# Mutating a nanobody against the toxin RelE

The starting design is a nanobody modelled against the addiction module toxin RelE from Betaproteobacteria, with its three binding loops (CDRs) and part of its framework covering target helices and neighbouring loops.

Target sequence: MVEFWTVHPPAKGPMAAWYKVMRGAAFANFAAVRSVFNSADKVGQFTVFNVGGGGYRVVVAIHFNRQKLYIRHVFTHAEYDRWSARLRSGK

Starting nanobody: EVQLVESGGGQVETGGSLRLSCQASGSISDIEPIAWFRQRPGKEREFVATIGWRSSHATYGSSVKGRFTISRDNAKSTVYLQMNSLKPEDTAVYYCYAYSSTGYSWGQGTQVTVSS

A model of the two together, with the target as the first chain:
Amino acid sequence: MVEFWTVHPPAKGPMAAWYKVMRGAAFANFAAVRSVFNSADKVGQFTVFNVGGGGYRVVVAIHFNRQKLYIRHVFTHAEYDRWSARLRSGK
Amino acid sequence: EVQLVESGGGQVETGGSLRLSCQASGSISDIEPIAWFRQRPGKEREFVATIGWRSSHATYGSSVKGRFTISRDNAKSTVYLQMNSLKPEDTAVYYCYAYSSTGYSWGQGTQVTVSS
């Protein structure tokens, strides 16, 4: 089953374009991702991208050896801040 | 916002070469990658190549690797796609795409036609 990310309506266009770059480039590792997407951040096992004019954070599990992308969350900036704060304090 | 203008398309014979240009203007300080996509007749837009706006790292789609080269001239705010060993299946409208934390932009496209 092909799983597509859950998308906030205003993010749909920017996320589709971002996804096409991610799939097409087949990045070998996080350093390669960061060289192209300068604002990408590594948070634990996840890679976090800024998408849609700074309105959204896309949390992705990337399996570089298998070239698989698993979108775990699509957050607004505020939702991401709460989520990441819970991780830091999450005991 | 970012404006993108493509140029350099045209008709060329199989085995020939073309160089496309994508000039960026406006709020270019926020660009992260610039990419080339293409849309072949009856197909969806497909990835061709990308380069970082602030790095020399470039990656290519498998169908063009080894034949196409993406490069950047920061002084002119321009990204180039050098297309060599062109084939009829490279016939498409080529689009420049810019991604940033503040938004995204597509150019209007430039037609490339490779005749046999």

Numbering is sequential along each chain and follows no antibody scheme. CDR1 meets target Val36 to Ser39, while CDR2 lies along the helix carrying target Ala32 and Ser35. Framework phenylalanines cover target Lys20, Val21, Gly24 and Ala25, and CDR3 reaches the target around Pro14 and Val51.

All structures and binding effects here are computed and would need testing in the laboratory. Each step mutates the template, the best design so far, and is compared with it; only improvements carry forward.

## 1. p.Glu32Leu

In CDR1, Glu32 rests against target Phe37 and Ser39, hydrogen-bonding to the Ser39 side chain and the Asn38 and Ser39 backbone. Think of p.Glu32Leu as a predicted downgrade to binding. The variant has no reliable placement, plausibly because leucine's side chain cannot make those bonds.

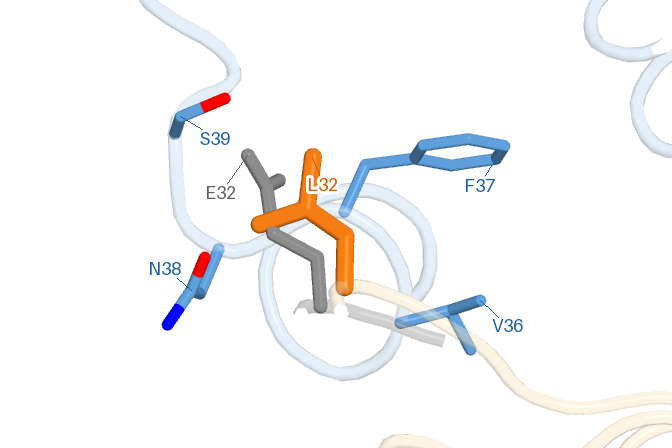
Binder p.Glu32Leu, with the old side chain gray, the new one orange and target Val36 to Ser39 blue. Dashes in these pictures mark polar contacts in a single prediction; the text follows the consensus of the predictions, so the two can differ.

## 2. p.Glu32Tyr

Tyrosine replaces the same glutamate, bonded to target Asn38 and Ser39. The computed outcome for target engagement is a loss. Its contacts are uncertain, but a hydroxyl on a rigid ring probably cannot reproduce the carboxylate's bonding geometry.

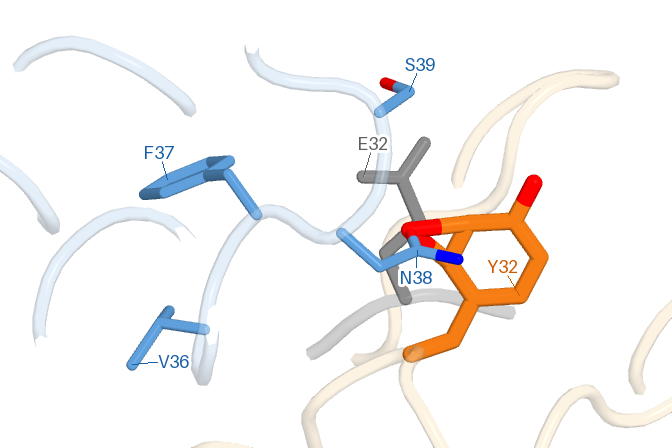
Binder p.Glu32Tyr with target Val36 to Ser39.

## 3. p.Gly52Val and p.Tyr104Trp

Gly52 in CDR2 grazes target Ser35 and Val36, while Tyr104 in CDR3 lies against target Gly13 and Pro14. Adding p.Gly52Val and p.Tyr104Trp is expected to weaken binding. No dependable arrangement emerges. Both add bulk and may crowd the interface, though their effects cannot be separated.

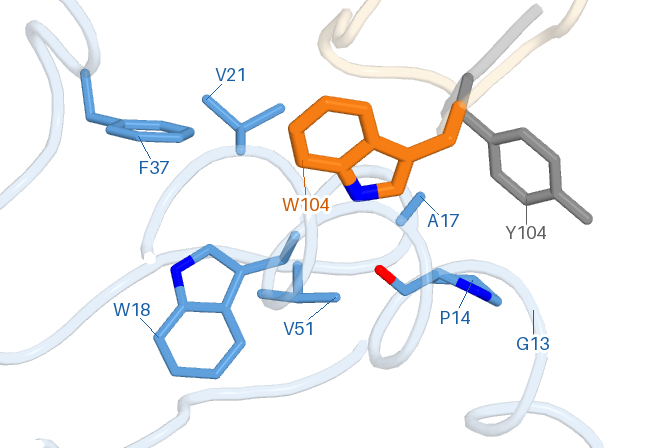
Binder p.Tyr104Trp with target residues including Gly13, Pro14 and Trp18.

## 4. p.Tyr97Val and p.Tyr99Glu

In CDR3, Tyr97 touches target Ala17; Tyr99 contacts target Trp18, Phe37 and Val51 and bonds to the Asn50 backbone. With valine and glutamate in their respective places, modelled binding appears diminished. The binder's position is unresolved. Lost aromatic surface or a charge among nonpolar neighbours could be responsible.

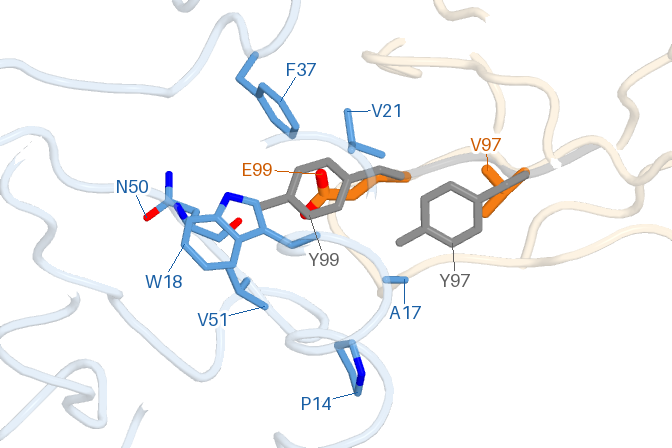
Binder p.Tyr97Val and p.Tyr99Glu laid onto the template's pose, with target Ala17, Trp18, Phe37 and Val51.

## 5. p.His57Tyr and p.Tyr97Phe

His57 in CDR2 sits against target Ala32, Ser35 and Val36, and binder Tyr97 against target Ala17. If the binder undergoes p.His57Tyr and p.Tyr97Phe, its complex is predicted to form more readily. Both enter the template.

Tyr57 keeps histidine's partners and adds target Phe27, Phe97 retains Ala17, and binder Thr59 gains a hydrogen bond to the target Ala25 backbone. Fuller aromatic packing may explain the gain, but neither mutation is tested alone.

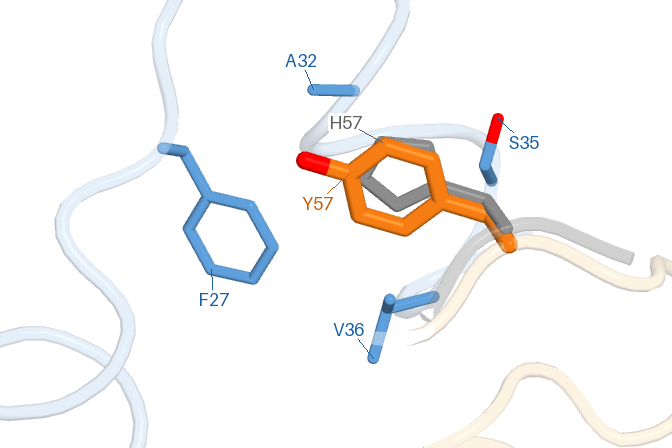
Binder p.His57Tyr with target Phe27, Ala32, Ser35 and Val36.

## 6. p.Tyr104Gln

Binder Tyr104 now rests on target Pro14. Think of p.Tyr104Gln as a computed downgrade in this template. Glutamine only brushes target Gly13, Pro14 and Ala17, so here it seems to surrender ring packing without compensation.

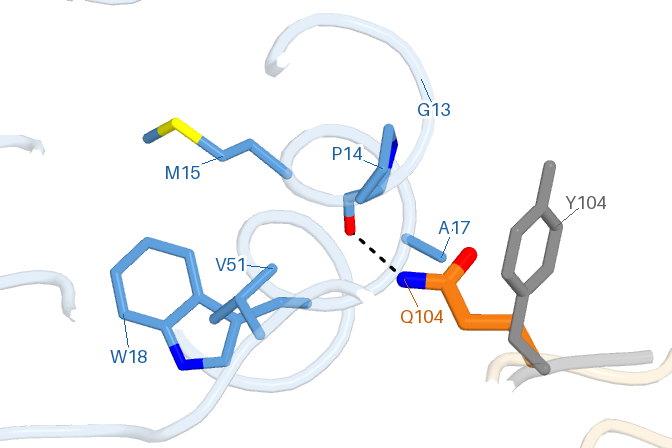
Binder p.Tyr104Gln with target residues including Gly13, Pro14 and Ala17.

## 7. p.Ser101Phe

Ser101 in CDR3 lightly touches target Gly53 and Gly54. The predicted outcome of p.Ser101Phe for engagement is a loss. Phenylalanine meets target Asn50 and forms backbone hydrogen bonds with both glycines, while binder Phe97 reaches target Val21. However, binder Glu44 loses its salt bridge to target Lys20, and binder Thr50 leaves target Val36, which may outweigh the gains.

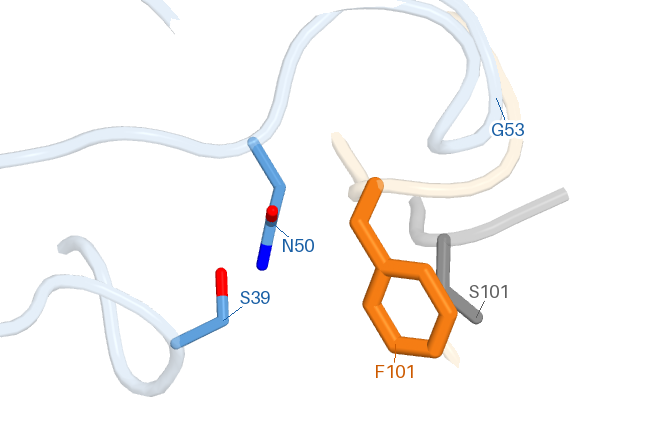
Binder p.Ser101Phe with target Ser39, Asn50 and Gly53.

## 8. p.Glu32Met

Binder Glu32 lies along target Phe37 to Ser39, its hydrogen bonds intact. Introducing p.Glu32Met is expected to make binding far weaker. Methionine finds no lasting partner. Binder Trp53 gains a backbone bond to target Ser35, but binder Pro33, Glu44 and Ser55 lose contacts with target Phe37, Lys20 and Ser35, respectively. The carboxylate probably anchors the wider interface.

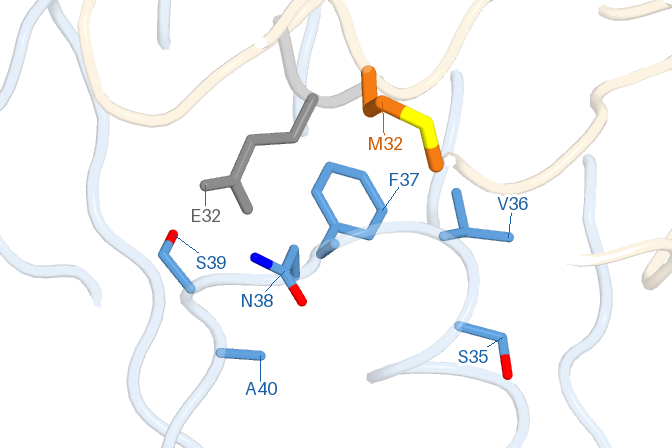
Binder p.Glu32Met with target Ser35 to Ala40.

## 9. p.Tyr99Lys and p.Tyr104His

Binder Tyr99 contacts target Val51, and binder Tyr104 target Pro14. In the presence of p.Tyr99Lys and p.Tyr104His, computed binding appears greatly diminished. The complex cannot be modelled with confidence. Lysine may suit the nonpolar patch poorly, although histidine could also contribute.

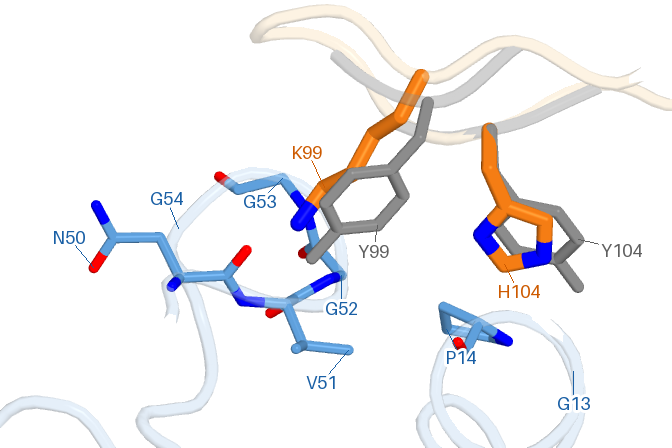
Binder p.Tyr99Lys and p.Tyr104His laid onto the template's pose, with target Pro14, Asn50 and Val51.

## 10. p.Pro33Lys

Pro33 in CDR1 nestles against target Val36 and Phe37. If it becomes lysine, the complex is predicted to form much less readily. No trustworthy geometry results; burying a charge against these hydrophobic residues is a likely cost.

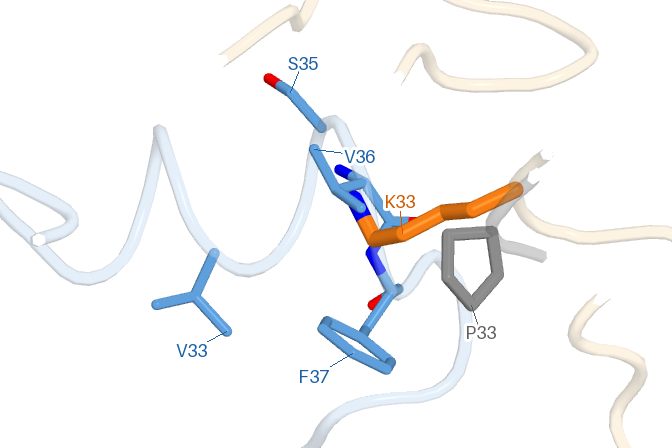
Binder p.Pro33Lys laid onto the template's pose, with target Val33, Ser35, Val36 and Phe37.

## 11. p.Gly52Trp

Binder Gly52 makes only glancing contact with target Ser35 and Val36. Think of p.Gly52Trp as a large predicted downgrade. The binding mode is unclear, but there may be little room for a side chain, or the loop may need glycine's flexibility.

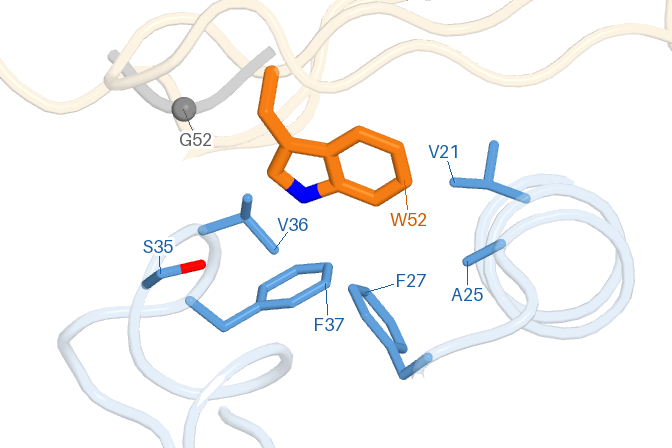
Binder p.Gly52Trp with target residues including Ser35, Val36 and Phe37.

## 12. p.Pro33Ile and p.Tyr99His

Isoleucine replaces binder Pro33, beside target Val36 and Phe37, and histidine replaces binder Tyr99, beside target Val51. The modelled outcome for engagement is a large loss.

Ile33 touches target Val21 and Phe37; His99 keeps Val51 and bonds to the target Gly52 backbone. Binder Glu32, Phe47 and Thr50 lose packing against target Ser39, Val21 and Val36, respectively. Poorer coverage of Val36 may matter, but either mutation could drive the loss.

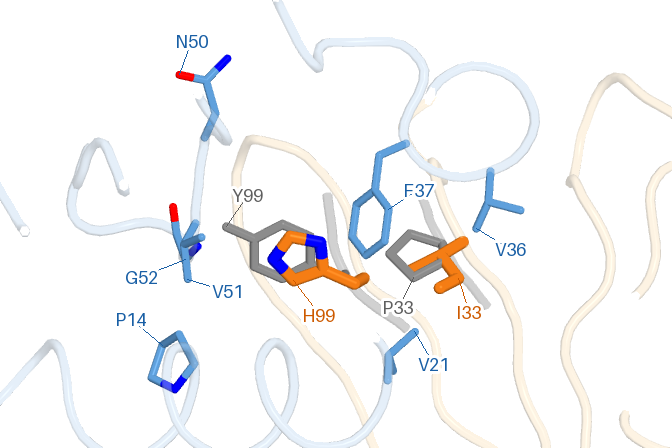
Binder p.Pro33Ile and p.Tyr99His with target residues including Val21, Phe37, Val51 and Gly52.

## 13. p.Ser55Asn and p.Gly103Thr

Ser55 in CDR2 hydrogen-bonds to the target Ser35 backbone, and Gly103 in CDR3 skims target Gly53. Adding p.Ser55Asn and p.Gly103Thr is predicted to weaken binding. Asn55 keeps the bond and also leans on Ser35, while Thr103 still hardly meets Gly53. These contacts do not explain the decline.

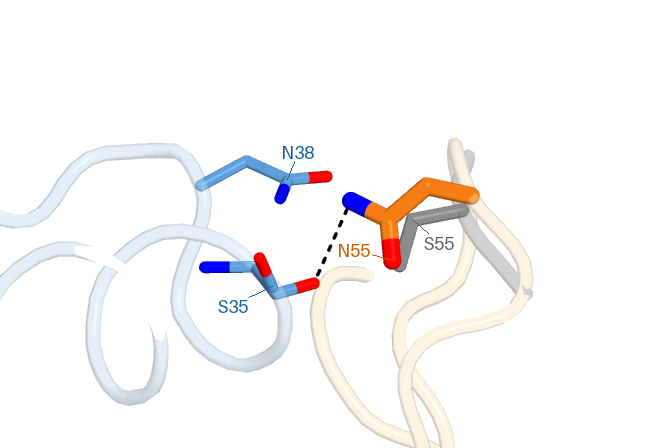
Binder p.Ser55Asn with target Ser35 and Asn38.

## 14. p.Thr50Asn

Thr50 in CDR2 presses against target Val36. In the presence of p.Thr50Asn, predicted binding appears sharply diminished. The variant cannot be placed reliably. Threonine's methyl group probably suits the valine better than a polar amide does.

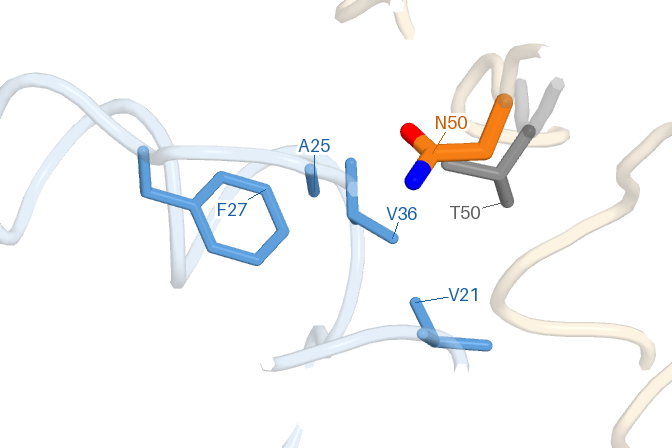
Binder p.Thr50Asn with target Val21, Ala25, Phe27 and Val36.

## 15. p.Pro33Phe

Binder Pro33 still contacts target Val36 and Phe37. If it becomes phenylalanine, the complex is expected to form more readily, and the mutation joins the template.

Phe33 keeps both partners and adds target Val21, apparently filling out the hydrophobic patch. Binder Ser101 gains a backbone bond to target Gly54, although binder Glu32 and Tyr99 lose packing against target Ser39 and Val51, respectively.

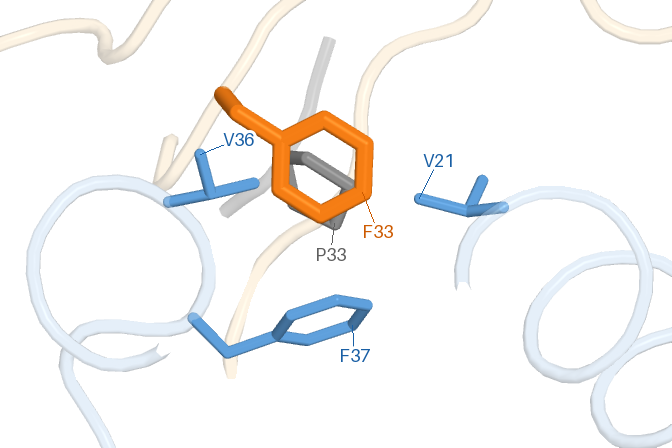
Binder p.Pro33Phe with target Val21, Val36 and Phe37.

## 16. p.Tyr57Leu

Binder Tyr57 spans target Phe27, Ala32, Ser35 and Val36. Think of p.Tyr57Leu as a major downgrade to computed binding. Leucine keeps only Ala32 and Ser35, and binder Thr59 and Ser101 lose their bonds to target Ala25 and Gly54. A flat ring probably covers this surface better than a shorter, branched chain.

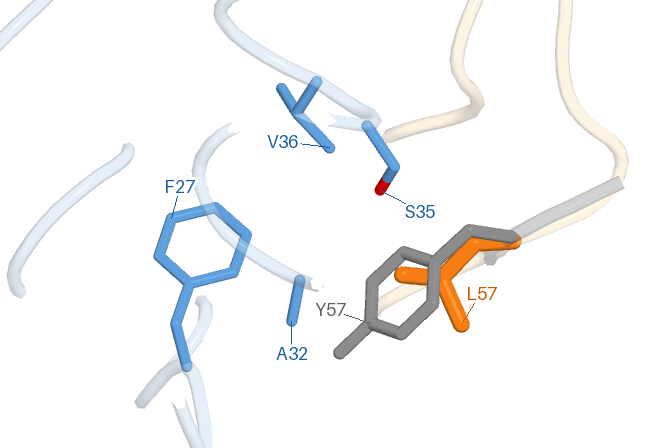
Binder p.Tyr57Leu with target Phe27, Ala32, Ser35 and Val36.

## 17. p.Tyr104Gln

Binder Tyr104, resting on target Pro14, becomes glutamine in the template carrying Phe33. The predicted outcome for engagement is an improvement, and the mutation is kept.

Gln104 lies against Pro14 and hydrogen-bonds to its backbone, while binder Ser101 loses its bond to target Gly54. The same mutation is unfavorable in step 6, whose template differs only at position 33. Phe33 may seat the binder so that the amide can reach a partner.

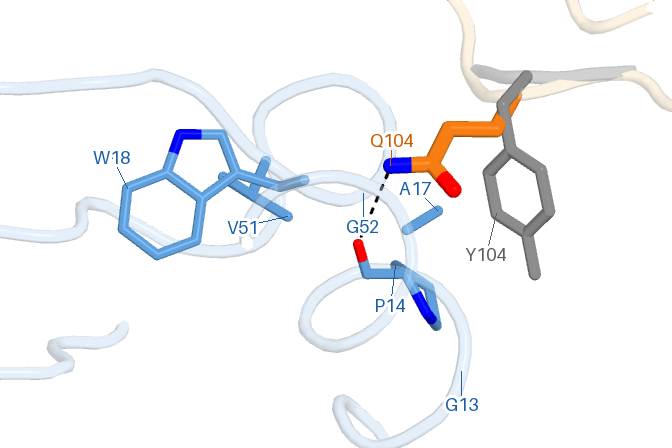
Binder p.Tyr104Gln with target residues including Pro14, Ala17 and Trp18.

## The final design and what the target favors

The best design combines p.Pro33Phe, p.His57Tyr, p.Tyr97Phe and p.Tyr104Gln. Its interface is confidently modelled, and its predicted binding is far better than the starting design's.

Final nanobody: EVQLVESGGGQVETGGSLRLSCQASGSISDIEFIAWFRQRPGKEREFVATIGWRSSYATYGSSVKGRFTISRDNAKSTVYLQMNSLKPEDTAVYYCFAYSSTGQSWGQGTQVTVSS

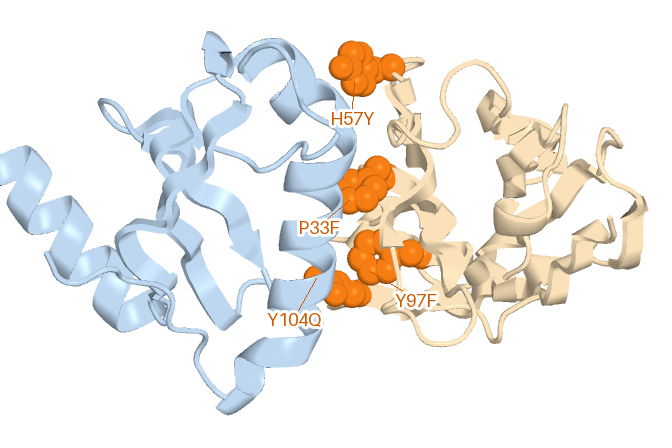
The final complex, with the target pale blue, the binder pale orange and side chains that differ from the start as orange spheres.

The predictions favor aromatic coverage of the target's hydrophobic face: binder Phe33 across target Val21, Val36 and Phe37, and binder Tyr57 reaching target Phe27. The binder's Phe37, Phe47, Phe97 and Tyr99 extend this surface, though their individual contributions are untested. Beside target Val36, compact residues are preferred, namely binder Thr50 and Gly52.

Around that core, the favored design places polar partners: binder Glu32 on target Asn38 and Ser39, binder Glu44 on target Lys20, binder Ser55 on target Ser35 and, when Phe33 is present, binder Gln104 on target Pro14.

In the binder, the predictions argue against removing the carboxylate at 32, placing lysine at 33 or asparagine at 50, adding bulk at 52 and losing the ring at 57. Charge at 99 also looks unfavorable, though only in paired mutations. New local contacts may not pay if established ones are lost elsewhere.